# A helical minibinder on a bacterial PAAR repeat-containing protein

The starting design is a 93-residue minibinder that lays three helices against the surface loops of its target, a bacterial PAAR repeat-containing protein. Nothing here has been made or tested: structures and binding effects alike are predictions.

Target sequence: MRAHIYEGDHTTARGTVADGIDGVGYNGRRMGYIGAPVTCPACGTTGRIGKNGERFEQDWYGKVPALEDDLCLCACNPKPRLLASQHEWTVD

Starting design: DAEEILRLVNRVRRLARAKGLRDFYRDAEAVQLFFLAIQDGQSGERAFEHLRRVLPNRRVRARAEELHARGASPMELARRLLEFMIREVERAQ

Modelled complex:
Amino acid sequence: MRAHIYEGDHTTARGTVADGIDGVGYNGRRMGYIGAPVTCPACGTTGRIGKNGERFEQDWYGKVPALEDDLCLCACNPKPRLLASQHEWTVD
Amino acid sequence: DAEEILRLVNRVRRLARAKGLRDFYRDAEAVQLFFLAIQDGQSGERAFEHLRRVLPNRRVRARAEELHARGASPMELARRLLEFMIREVERAQ
Repeated sequence: MRAHIYEGDHTTARGTVADGIDGVGYNGRRMGYIGAPVTCPACGTTGRIGKNGERFEQDWYGKVPALEDDLCLCACNPKPRLLASQHEWTVD
Repeated sequence: DAEEILRLVNRVRRLARAKGLRDFYRDAEAVQLFFLAIQDGQSGERAFEHLRRVLPNRRVRARAEELHARGASPMELARRLLEFMIREVERAQ
């Protein structure tokens, strides 16, 4: 079970998801997507969400939803992982 | 309500995965995203327009179009479509 990620969710390196899918949200925050920008204070770069692990992809408004433990593709090594702020809505 | 929709989505996901039915799994994901869009305040017409585009299974898409044409609310459409999917997945070999 992997939770959906939302704009404002953090990474293991204190990064922050900085964009989301218009029209799909949770408590006023838009759902994060593969390729969304992620700020990263640990390395000082802006990363992008990258896929981690296999999944049956589905798009919504041309964007593929991000999931818990997806990667922040910033300058860090290893790449930080995304931390979900909610576990009500998940993908198996 | 949200719990009922999630329970039905999860049941389709589990059944579809157990049988290797990738399209039914993706159909369930699409209905979850449709429901979340409605919960976030998107109009039923806009959300359905996108749902129709992304459902991979032709039979599921046809049922969704039928329910929508008959005036089903977004909640009722999601519930009935998921119930239809459960029956279809259970019949599949």

The binder's helix 2 runs through the middle of the site, passing target Phe56, Val91, His4, Trp89 and Gly25. Helix 1 follows the target's tail from Trp89 to Asp92, while helix 3 meets the target loop bearing Gln58, Trp60 and Tyr61.

Each round changes binder residues in the parent, the best design so far, and is judged against it. Changes carry forward only when a variant becomes the new parent.

## The center of the site and its flanking tryptophans

Round 1 tries Ala2Leu/Leu6Tyr/Gln32Met. All three original residues touch target Trp89, and Gln32 also hydrogen-bonds to target His4 and the Thr90 backbone. What these changes do is reduce predicted binding. The variant cannot be placed reliably on the target, so there are no new contacts to explain the loss.

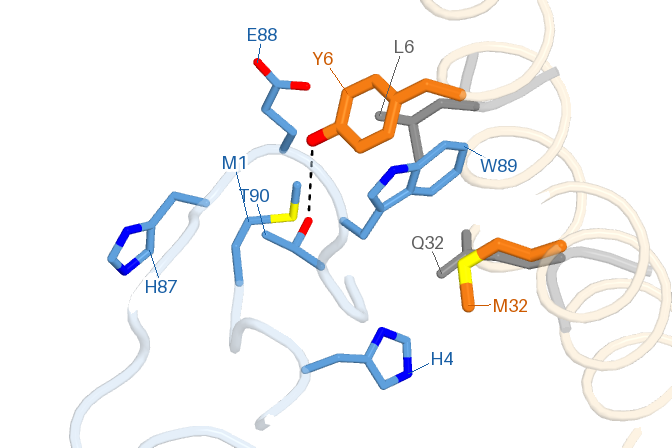
Leu6Tyr and Gln32Met near target His4, Trp89 and Thr90, with old side chains gray, new ones orange and target residues blue. Dashes in these pictures mark polar contacts in a single prediction; the text follows the consensus of the predictions, so the two can differ.

Round 2 tries Glu29Trp/Leu36Met. Glu29 rests against target Val91, and Leu36 against target Trp89. For binding, the pair is predicted to be highly favorable, and the variant becomes the parent. Trp29 hydrogen-bonds to target His4 and lies against Gln58, Pro65, Leu67 and Val91, while Met36 reaches target His4, Met31 and Trp89. A broad indole ring probably suits this partly nonpolar hollow better than a carboxylate, which is costly to bury, though either change may contribute.

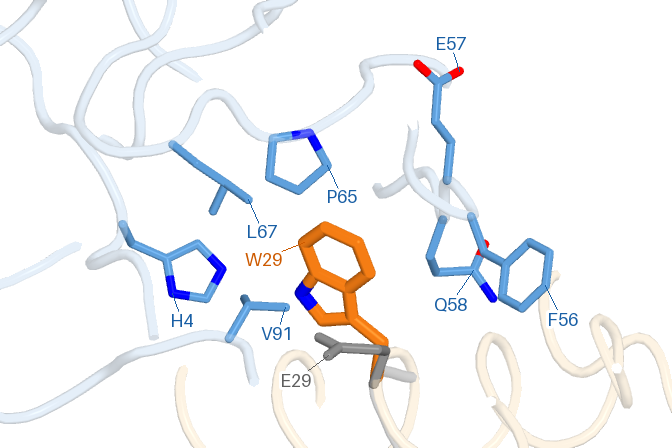
Glu29Trp among target His4, Gln58, Pro65, Leu67 and Val91.

Round 3 tries Tyr25Leu/Trp29Glu. Tyr25 touches target Phe56 and hydrogen-bonds to the Asp92 backbone, and Trp29 occupies the hollow beside target His4. Modelled in complex, this variant is seemingly a much weaker binder. Leu25 keeps only target Phe56, and Glu29 only target Gln58. Trading the ring for a charge is a plausible cause, although the lost hydrogen bond at position 25 could also matter.

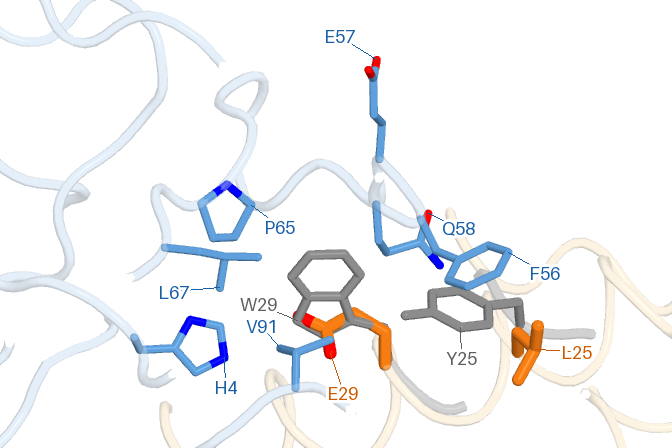
Trp29Glu and Tyr25Leu beside target His4, Phe56, Gln58 and Val91.

Round 4 tries Leu6Ala/Leu33Phe. Leu6 leans on target Trp89, and Leu33 sits among target Met31, Trp60 and Pro65. The computed verdict is an impaired binder. Ala6 still reaches target Trp89, while Phe33 exchanges target Pro65 for Val24. Alanine may cover the tryptophan too thinly, or the rigid phenyl ring may fit less well than leucine.

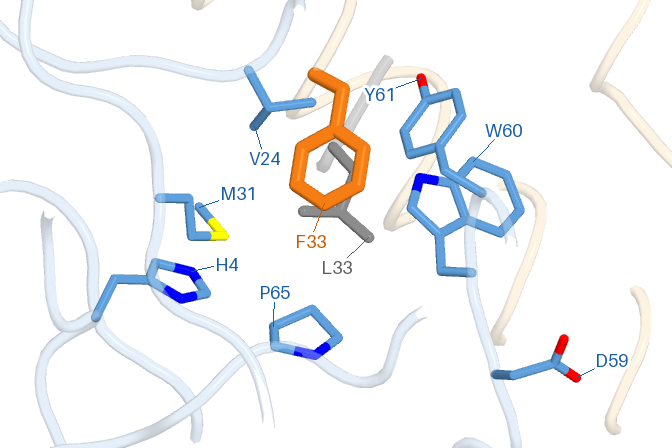
Leu33Phe among target Val24, Met31, Trp60 and Pro65.

Round 5 tries Tyr25Leu/His50Ser/Val54Arg. Tyr25 meets target Phe56 and Asp92, His50 lies on target Trp60 and Tyr61, and Val54 touches target Trp60 while its backbone bonds to Gln58. Predicted affinity after these changes is sharply reduced. Arg54 gains a salt bridge to target Asp59, but positions 25 and 50 lose hydrogen bonds to the target backbone, and binder Arg14 loses its salt bridge to target Asp92. The new charge pair apparently cannot offset the losses.

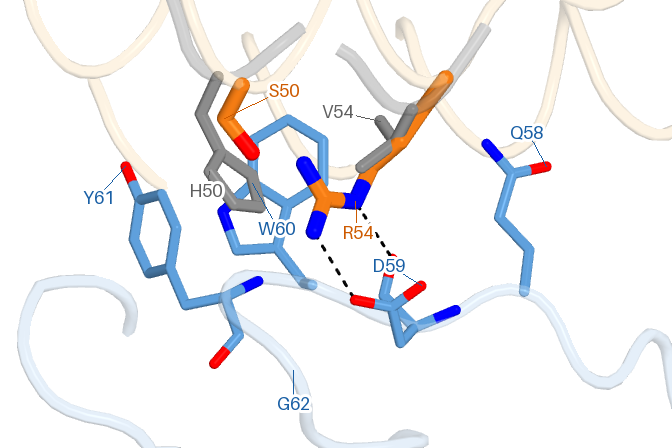
Val54Arg and His50Ser along target Gln58, Asp59, Trp60 and Tyr61.

Round 6 tries Ala2Met/Trp29Ile/Phe35Thr. Ala2 and Phe35 both touch target Trp89, and Trp29 spans target His4, Pro65 and Val91. The effect is to cut predicted binding severely. No trustworthy model of the complex emerges, so it is only a guess that removing two aromatic rings takes away too much packing surface.

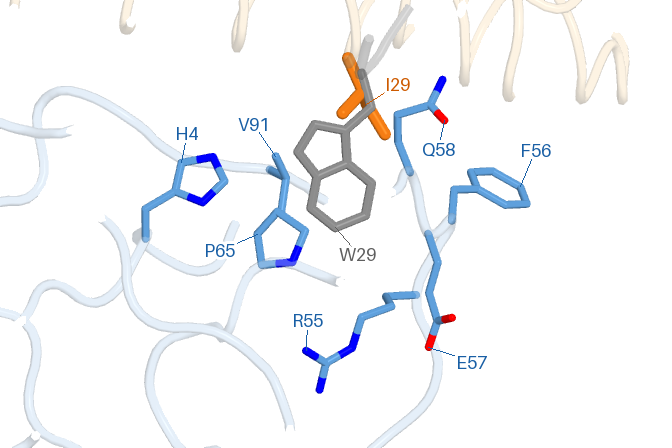
Trp29Ile near target His4, Gln58, Pro65 and Val91.

Round 7 tries Arg22Phe/Gln32Ser/Leu33Phe. Arg22 lies on target Phe56, Gln32 touches target Trp89 and bonds to the Thr90 backbone, and Leu33 meets target Met31, Trp60 and Pro65. The combination is computed to be strongly unfavorable. Phe22 stays on target Phe56, Ser32 loses the backbone bond, and Phe33 adds target His4 and Val24. Leu33Phe has now appeared in two weaker variants, hinting that its wider reach means crowding.

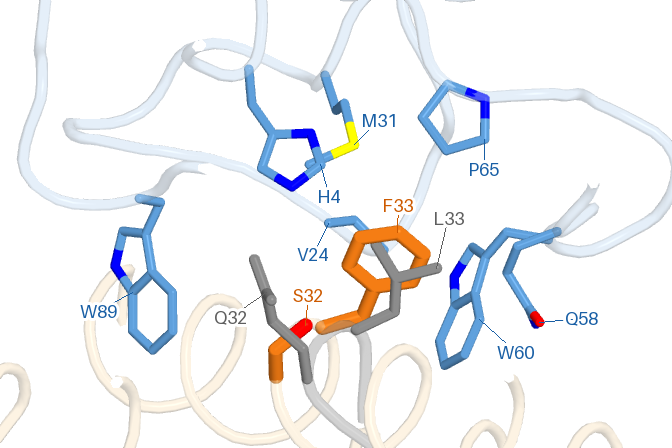
Leu33Phe and Gln32Ser with target His4, Met31, Trp60 and Trp89.

## The Gly25 loop and the Phe56 edge

Round 8 tries Met36Leu/Asp40Gly/Gln42Ser, around the end of helix 2. Met36 touches target His4, Met31 and Trp89, Asp40 hydrogen-bonds to the target's Gly25 backbone, and Gln42 bonds to target Tyr61. The modelled variant appears to be a stronger binder and becomes the parent. Both Leu36 and Gly40 make backbone-to-backbone hydrogen bonds with target Gly25, and Ser42 bonds to target Tyr61 and the Gly23 backbone. Smaller side chains probably let the two main chains draw together.

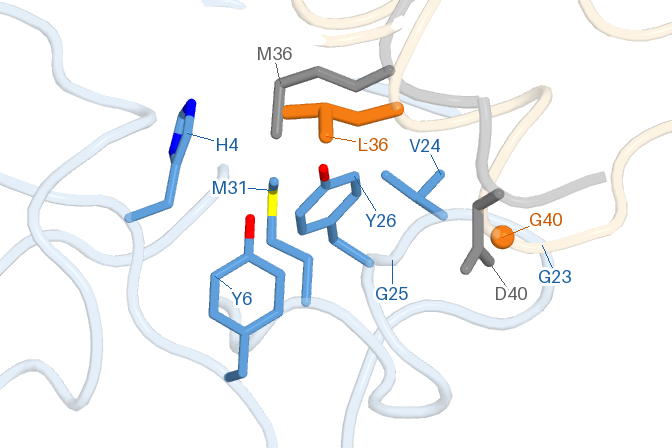
Met36Leu and Asp40Gly beside target Gly23, Gly25, Tyr26 and Met31.

Round 9 tries Tyr25Leu/Ala30Ser. In this parent, Tyr25 touches and hydrogen-bonds to target Asp92, while Ala30 only grazes target Gln58 and Trp60. The predicted verdict is an improved binder, which becomes the parent. Leu25 contacts target Phe56 and Asp92, Ser30 hydrogen-bonds to target Gln58, and binder Arg13 gains a salt bridge to target Asp92. Because Tyr25Leu also appears in two much weaker variants, the benefit may come from the serine hydroxyl, or from leucine in these new surroundings.

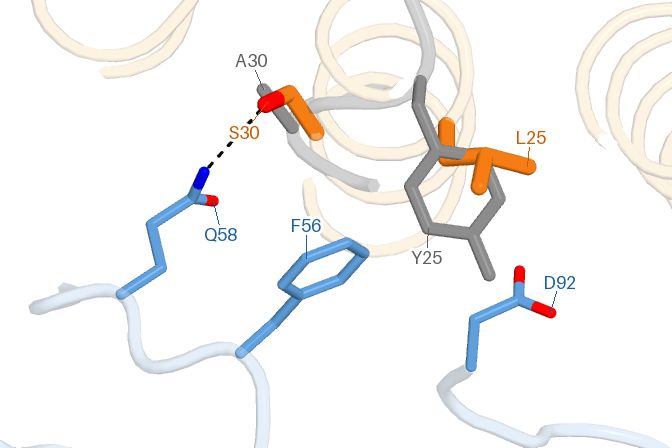
Tyr25Leu and Ala30Ser with target Phe56, Gln58 and Asp92.

## The rim, from the target's tail to Tyr61

Round 10 tries Leu6Met/Leu36Phe/His50Tyr. Leu6 touches target Glu88 and Trp89, Leu36 nestles among target Tyr26, Met31 and Trp89, and His50 lies along target Asp59 to Tyr61. Expected affinity after these changes is reduced. Met6 keeps the same partners, Phe36 adds target His4, and Tyr50 bonds to target Asp59 and the Gly62 backbone. Meanwhile binder Trp29 loses its hydrogen bond to target His4, so the added bulk may disturb the center.

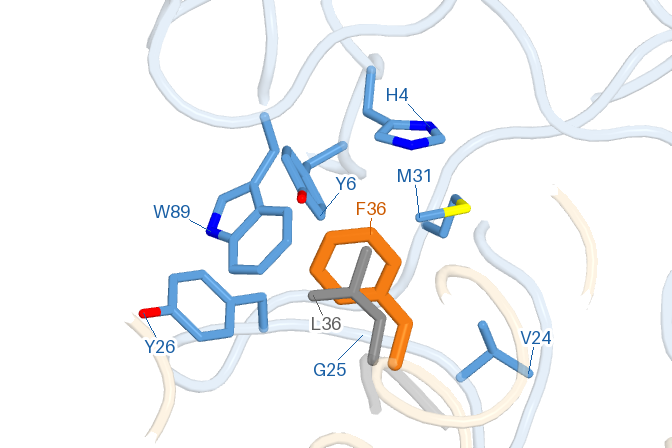
Leu36Phe among target His4, Tyr26, Met31 and Trp89.

Round 11 tries Arg13Lys/Leu25Val/Arg46Phe. Arg13 hydrogen-bonds to target Thr90 and pairs with Asp92, Leu25 touches target Phe56 and Asp92, and Arg46 rests on target Tyr61. What this set does is lower predicted binding. Lys13 bonds to the tail's backbone but lacks the salt bridge, Val25 keeps only target Phe56, and Phe46 stays on target Tyr61. A looser hold on the tail may contribute, as may valine's poorer fit to a helix.

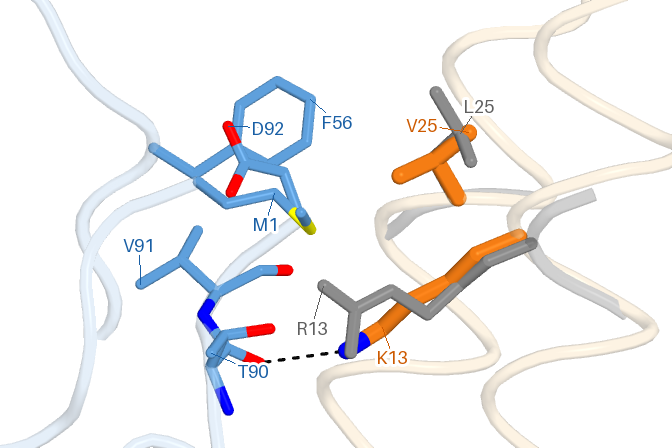
Arg13Lys and Leu25Val near target Phe56, Thr90, Val91 and Asp92.

Round 12 tries Arg17Ile/Arg46Tyr. Arg17 forms a salt bridge with target Asp92, and Arg46 lies against target Tyr61. The pair has essentially no predicted effect, so the parent stays. Ile17 hardly reaches target Asp92, while Tyr46 keeps the contact with target Tyr61. Binder Arg13 loses its salt bridge too, suggesting that these charge pairs add little, perhaps because water competes for them.

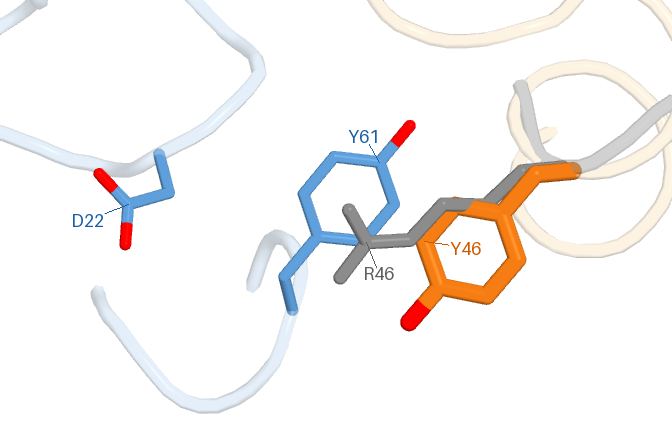
Arg46Tyr beside target Asp22 and Tyr61.

Round 13 tries Leu6Val/Gly40Asn. Leu6 covers target Glu88 and Trp89, and Gly40 bonds backbone to backbone with target Gly25. In the model, this variant looks like a far weaker binder. Val6 retains only target Trp89, and Asn40 presses against target Gly23, Val24 and Gly25 without the backbone bond. A side chain here probably obstructs the close approach that glycine allows, though the shorter residue at position 6 may share the blame.

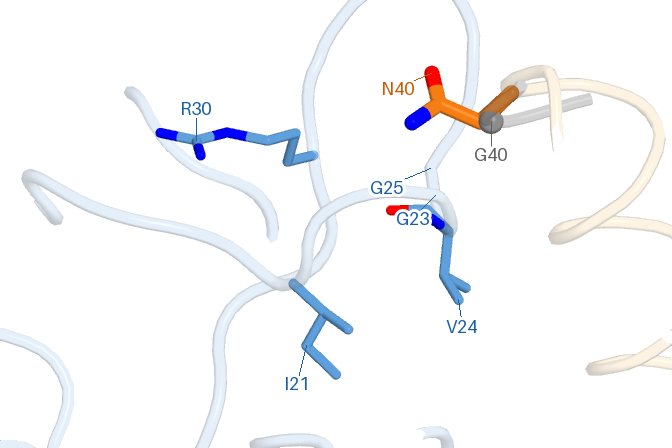
Gly40Asn against target Gly23, Val24 and Gly25.

Round 14 tries Arg13Lys/His50Ser. Arg13 holds target Thr90 and Asp92, while His50 bonds to the target's Asp59 backbone and touches Trp60 and Tyr61. The computed verdict is a roughly equivalent binder. Lys13 keeps just the bond to the target's Thr90 backbone, and Ser50 touches only target Trp60. The lost contacts seem dispensable, which shifts suspicion in round 11 toward Leu25Val or Arg46Phe.

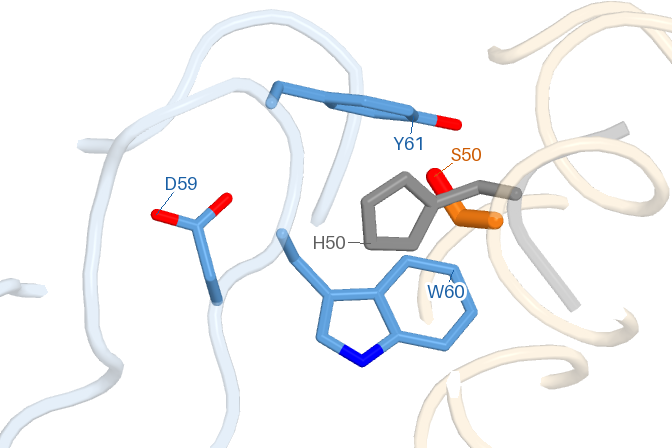
His50Ser beside target Asp59, Trp60 and Tyr61.

Round 15 tries Arg46His/His50Arg, at two helix 3 positions that both touch target Tyr61. Predicted affinity after the swap is about unchanged. His46 still meets that tyrosine, while Arg50 leaves it but keeps target Trp60 and the bond to the Asp59 backbone. This edge appears open enough to accept quite different side chains.

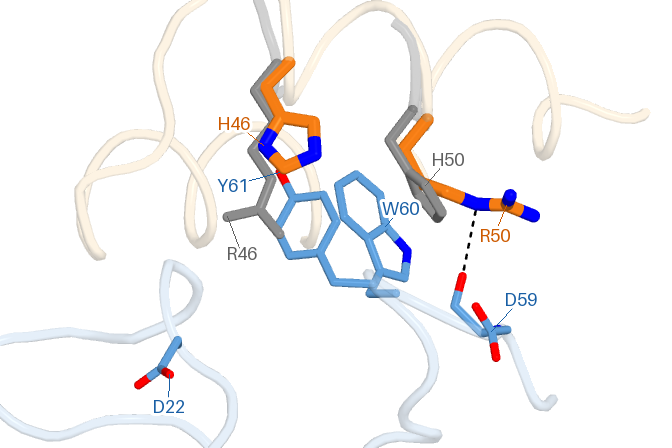
His50Arg and Arg46His near target Asp59, Trp60 and Tyr61.

## Along the face of helix 2

Round 16 tries Phe35Val/Gln39Ile. Phe35 lies against target Trp89, and Gln39 against target Tyr26. These changes weaken predicted binding. Ile39 keeps its partner, but Val35 scarcely reaches the tryptophan, and binder Trp29 loses its bond to target His4. Valine is probably too short to replace the ring, a reading consistent with Phe35Thr in round 6.

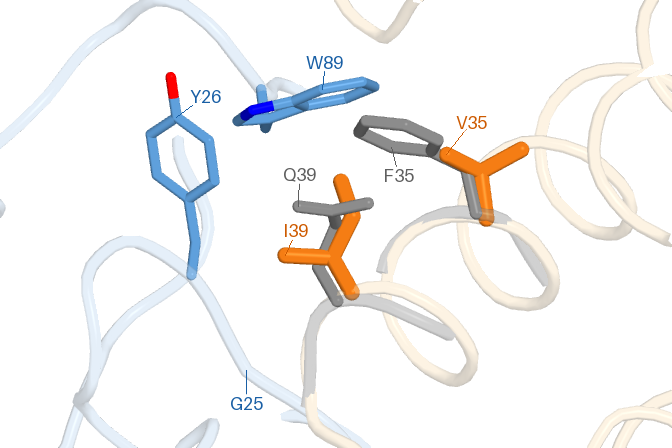
Gln39Ile and Phe35Val with target Gly25, Tyr26 and Trp89.

Round 17 tries Arg22Asp/Gln32Met. Arg22 touches target Phe56, while Gln32 meets target Trp89 and hydrogen-bonds to His4 and the Thr90 backbone. For binding, the pair is computed to be about neutral. Asp22 has no consistent partner, and Met32 keeps only the contact with target Trp89. Nonpolar packing may make up for glutamine's hydrogen bonds. That points toward position 2 or 6 in round 1, although the parent differs.

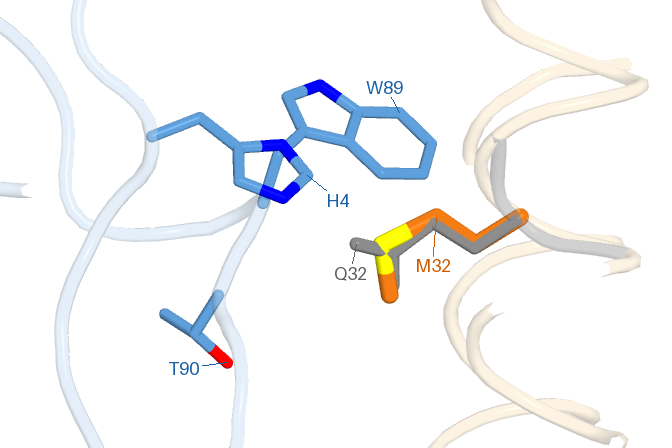
Gln32Met beside target His4, Trp89 and Thr90.

Round 18 tries Arg13Lys/Ser30Ile/His50Ala. Arg13 engages target Thr90 and Asp92, Ser30 bonds to target Gln58, and His50 lies along target Asp59 to Tyr61. The modelled variant is seemingly no different as a binder. Lys13 keeps the bond to the target's Thr90 backbone, Ile30 just brushes target Trp60, and Ala50 still touches target Trp60 and Tyr61. Binder Arg26 picks up hydrogen bonds to target Gln58 and the Glu57 backbone, possibly standing in for the serine.

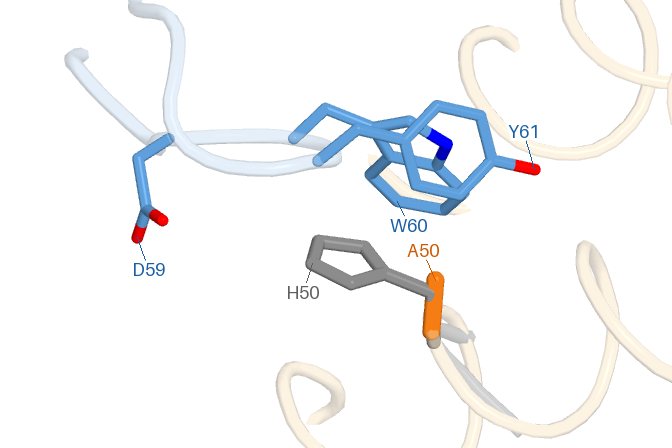
His50Ala next to target Asp59, Trp60 and Tyr61.

Round 19 tries Leu25Asn/Trp29Asn/Gln32Val. Leu25 touches target Phe56 and Asp92, Trp29 sits among target His4, Phe56 to Gln58 and Val91, and Gln32 meets target His4, Trp89 and Thr90. The predicted verdict is a comparable binder. Asn25 makes only glancing contact, and Val32 keeps target Trp89. Asn29 touches target Phe56 and Val91 and bonds to the Asp92 backbone. That bond may compensate in part, but the contacts do not really explain why losing the indole costs so little.

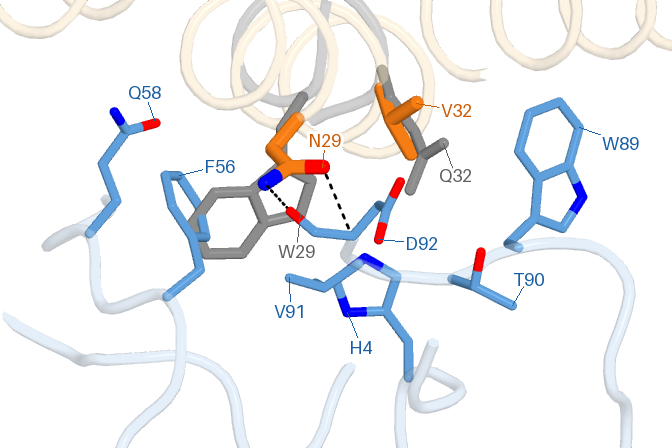
Trp29Asn and Gln32Val among target His4, Phe56, Trp89, Val91 and Asp92.

## The interface as a whole

The best design is the round 9 variant, predicted to bind far better than the start, with a confidently modelled interface. It carries Tyr25Leu/Glu29Trp/Ala30Ser/Asp40Gly/Gln42Ser, and position 36 is back to leucine.

Final design: DAEEILRLVNRVRRLARAKGLRDFLRDAWSVQLFFLAIQGGSSGERAFEHLRRVLPNRRVRARAEELHARGASPMELARRLLEFMIREVERAQ

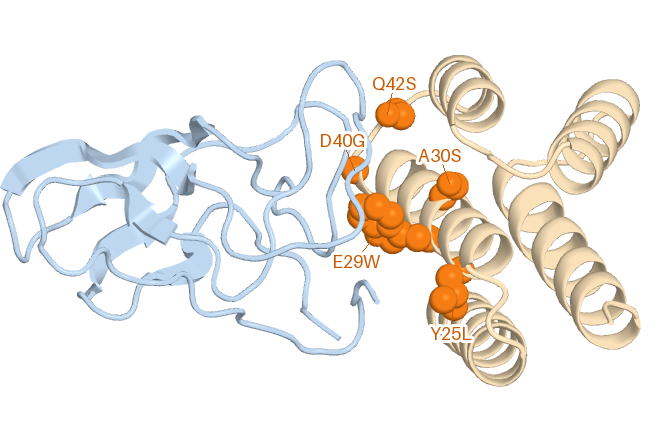
The final complex, with the target pale blue, the binder pale orange and side chains that differ from the start as orange spheres.

The predictions favor a binder whose helix 2 carries the interface, though every round combines changes, so each position's role is an inference. At binder position 29 they favor tryptophan, filling the hollow between target His4, Gln58 and Val91. Glutamate and isoleucine there accompany large losses, while asparagine is tolerated in one combination. At the helix's end they favor small residues, Gly40 and Ser42, that can hydrogen-bond to the backbone of the target's Gly25 loop.

Around target Trp89, Met31 and Trp60, the predictions favor nonpolar side chains of a particular size: binder Leu6, Leu33, Phe35 and Leu36. Binder Leu25 with Ser30 helps near target Phe56 and Gln58, though neither seems essential. Binder positions 13, 17, 22, 32, 46 and 50 each accept some substitution. The changes to avoid, on these predictions, are replacing Leu6, shrinking Phe35, enlarging Leu33 or Leu36 to phenylalanine, burying an acid at position 29, and putting a side chain such as asparagine in place of Gly40.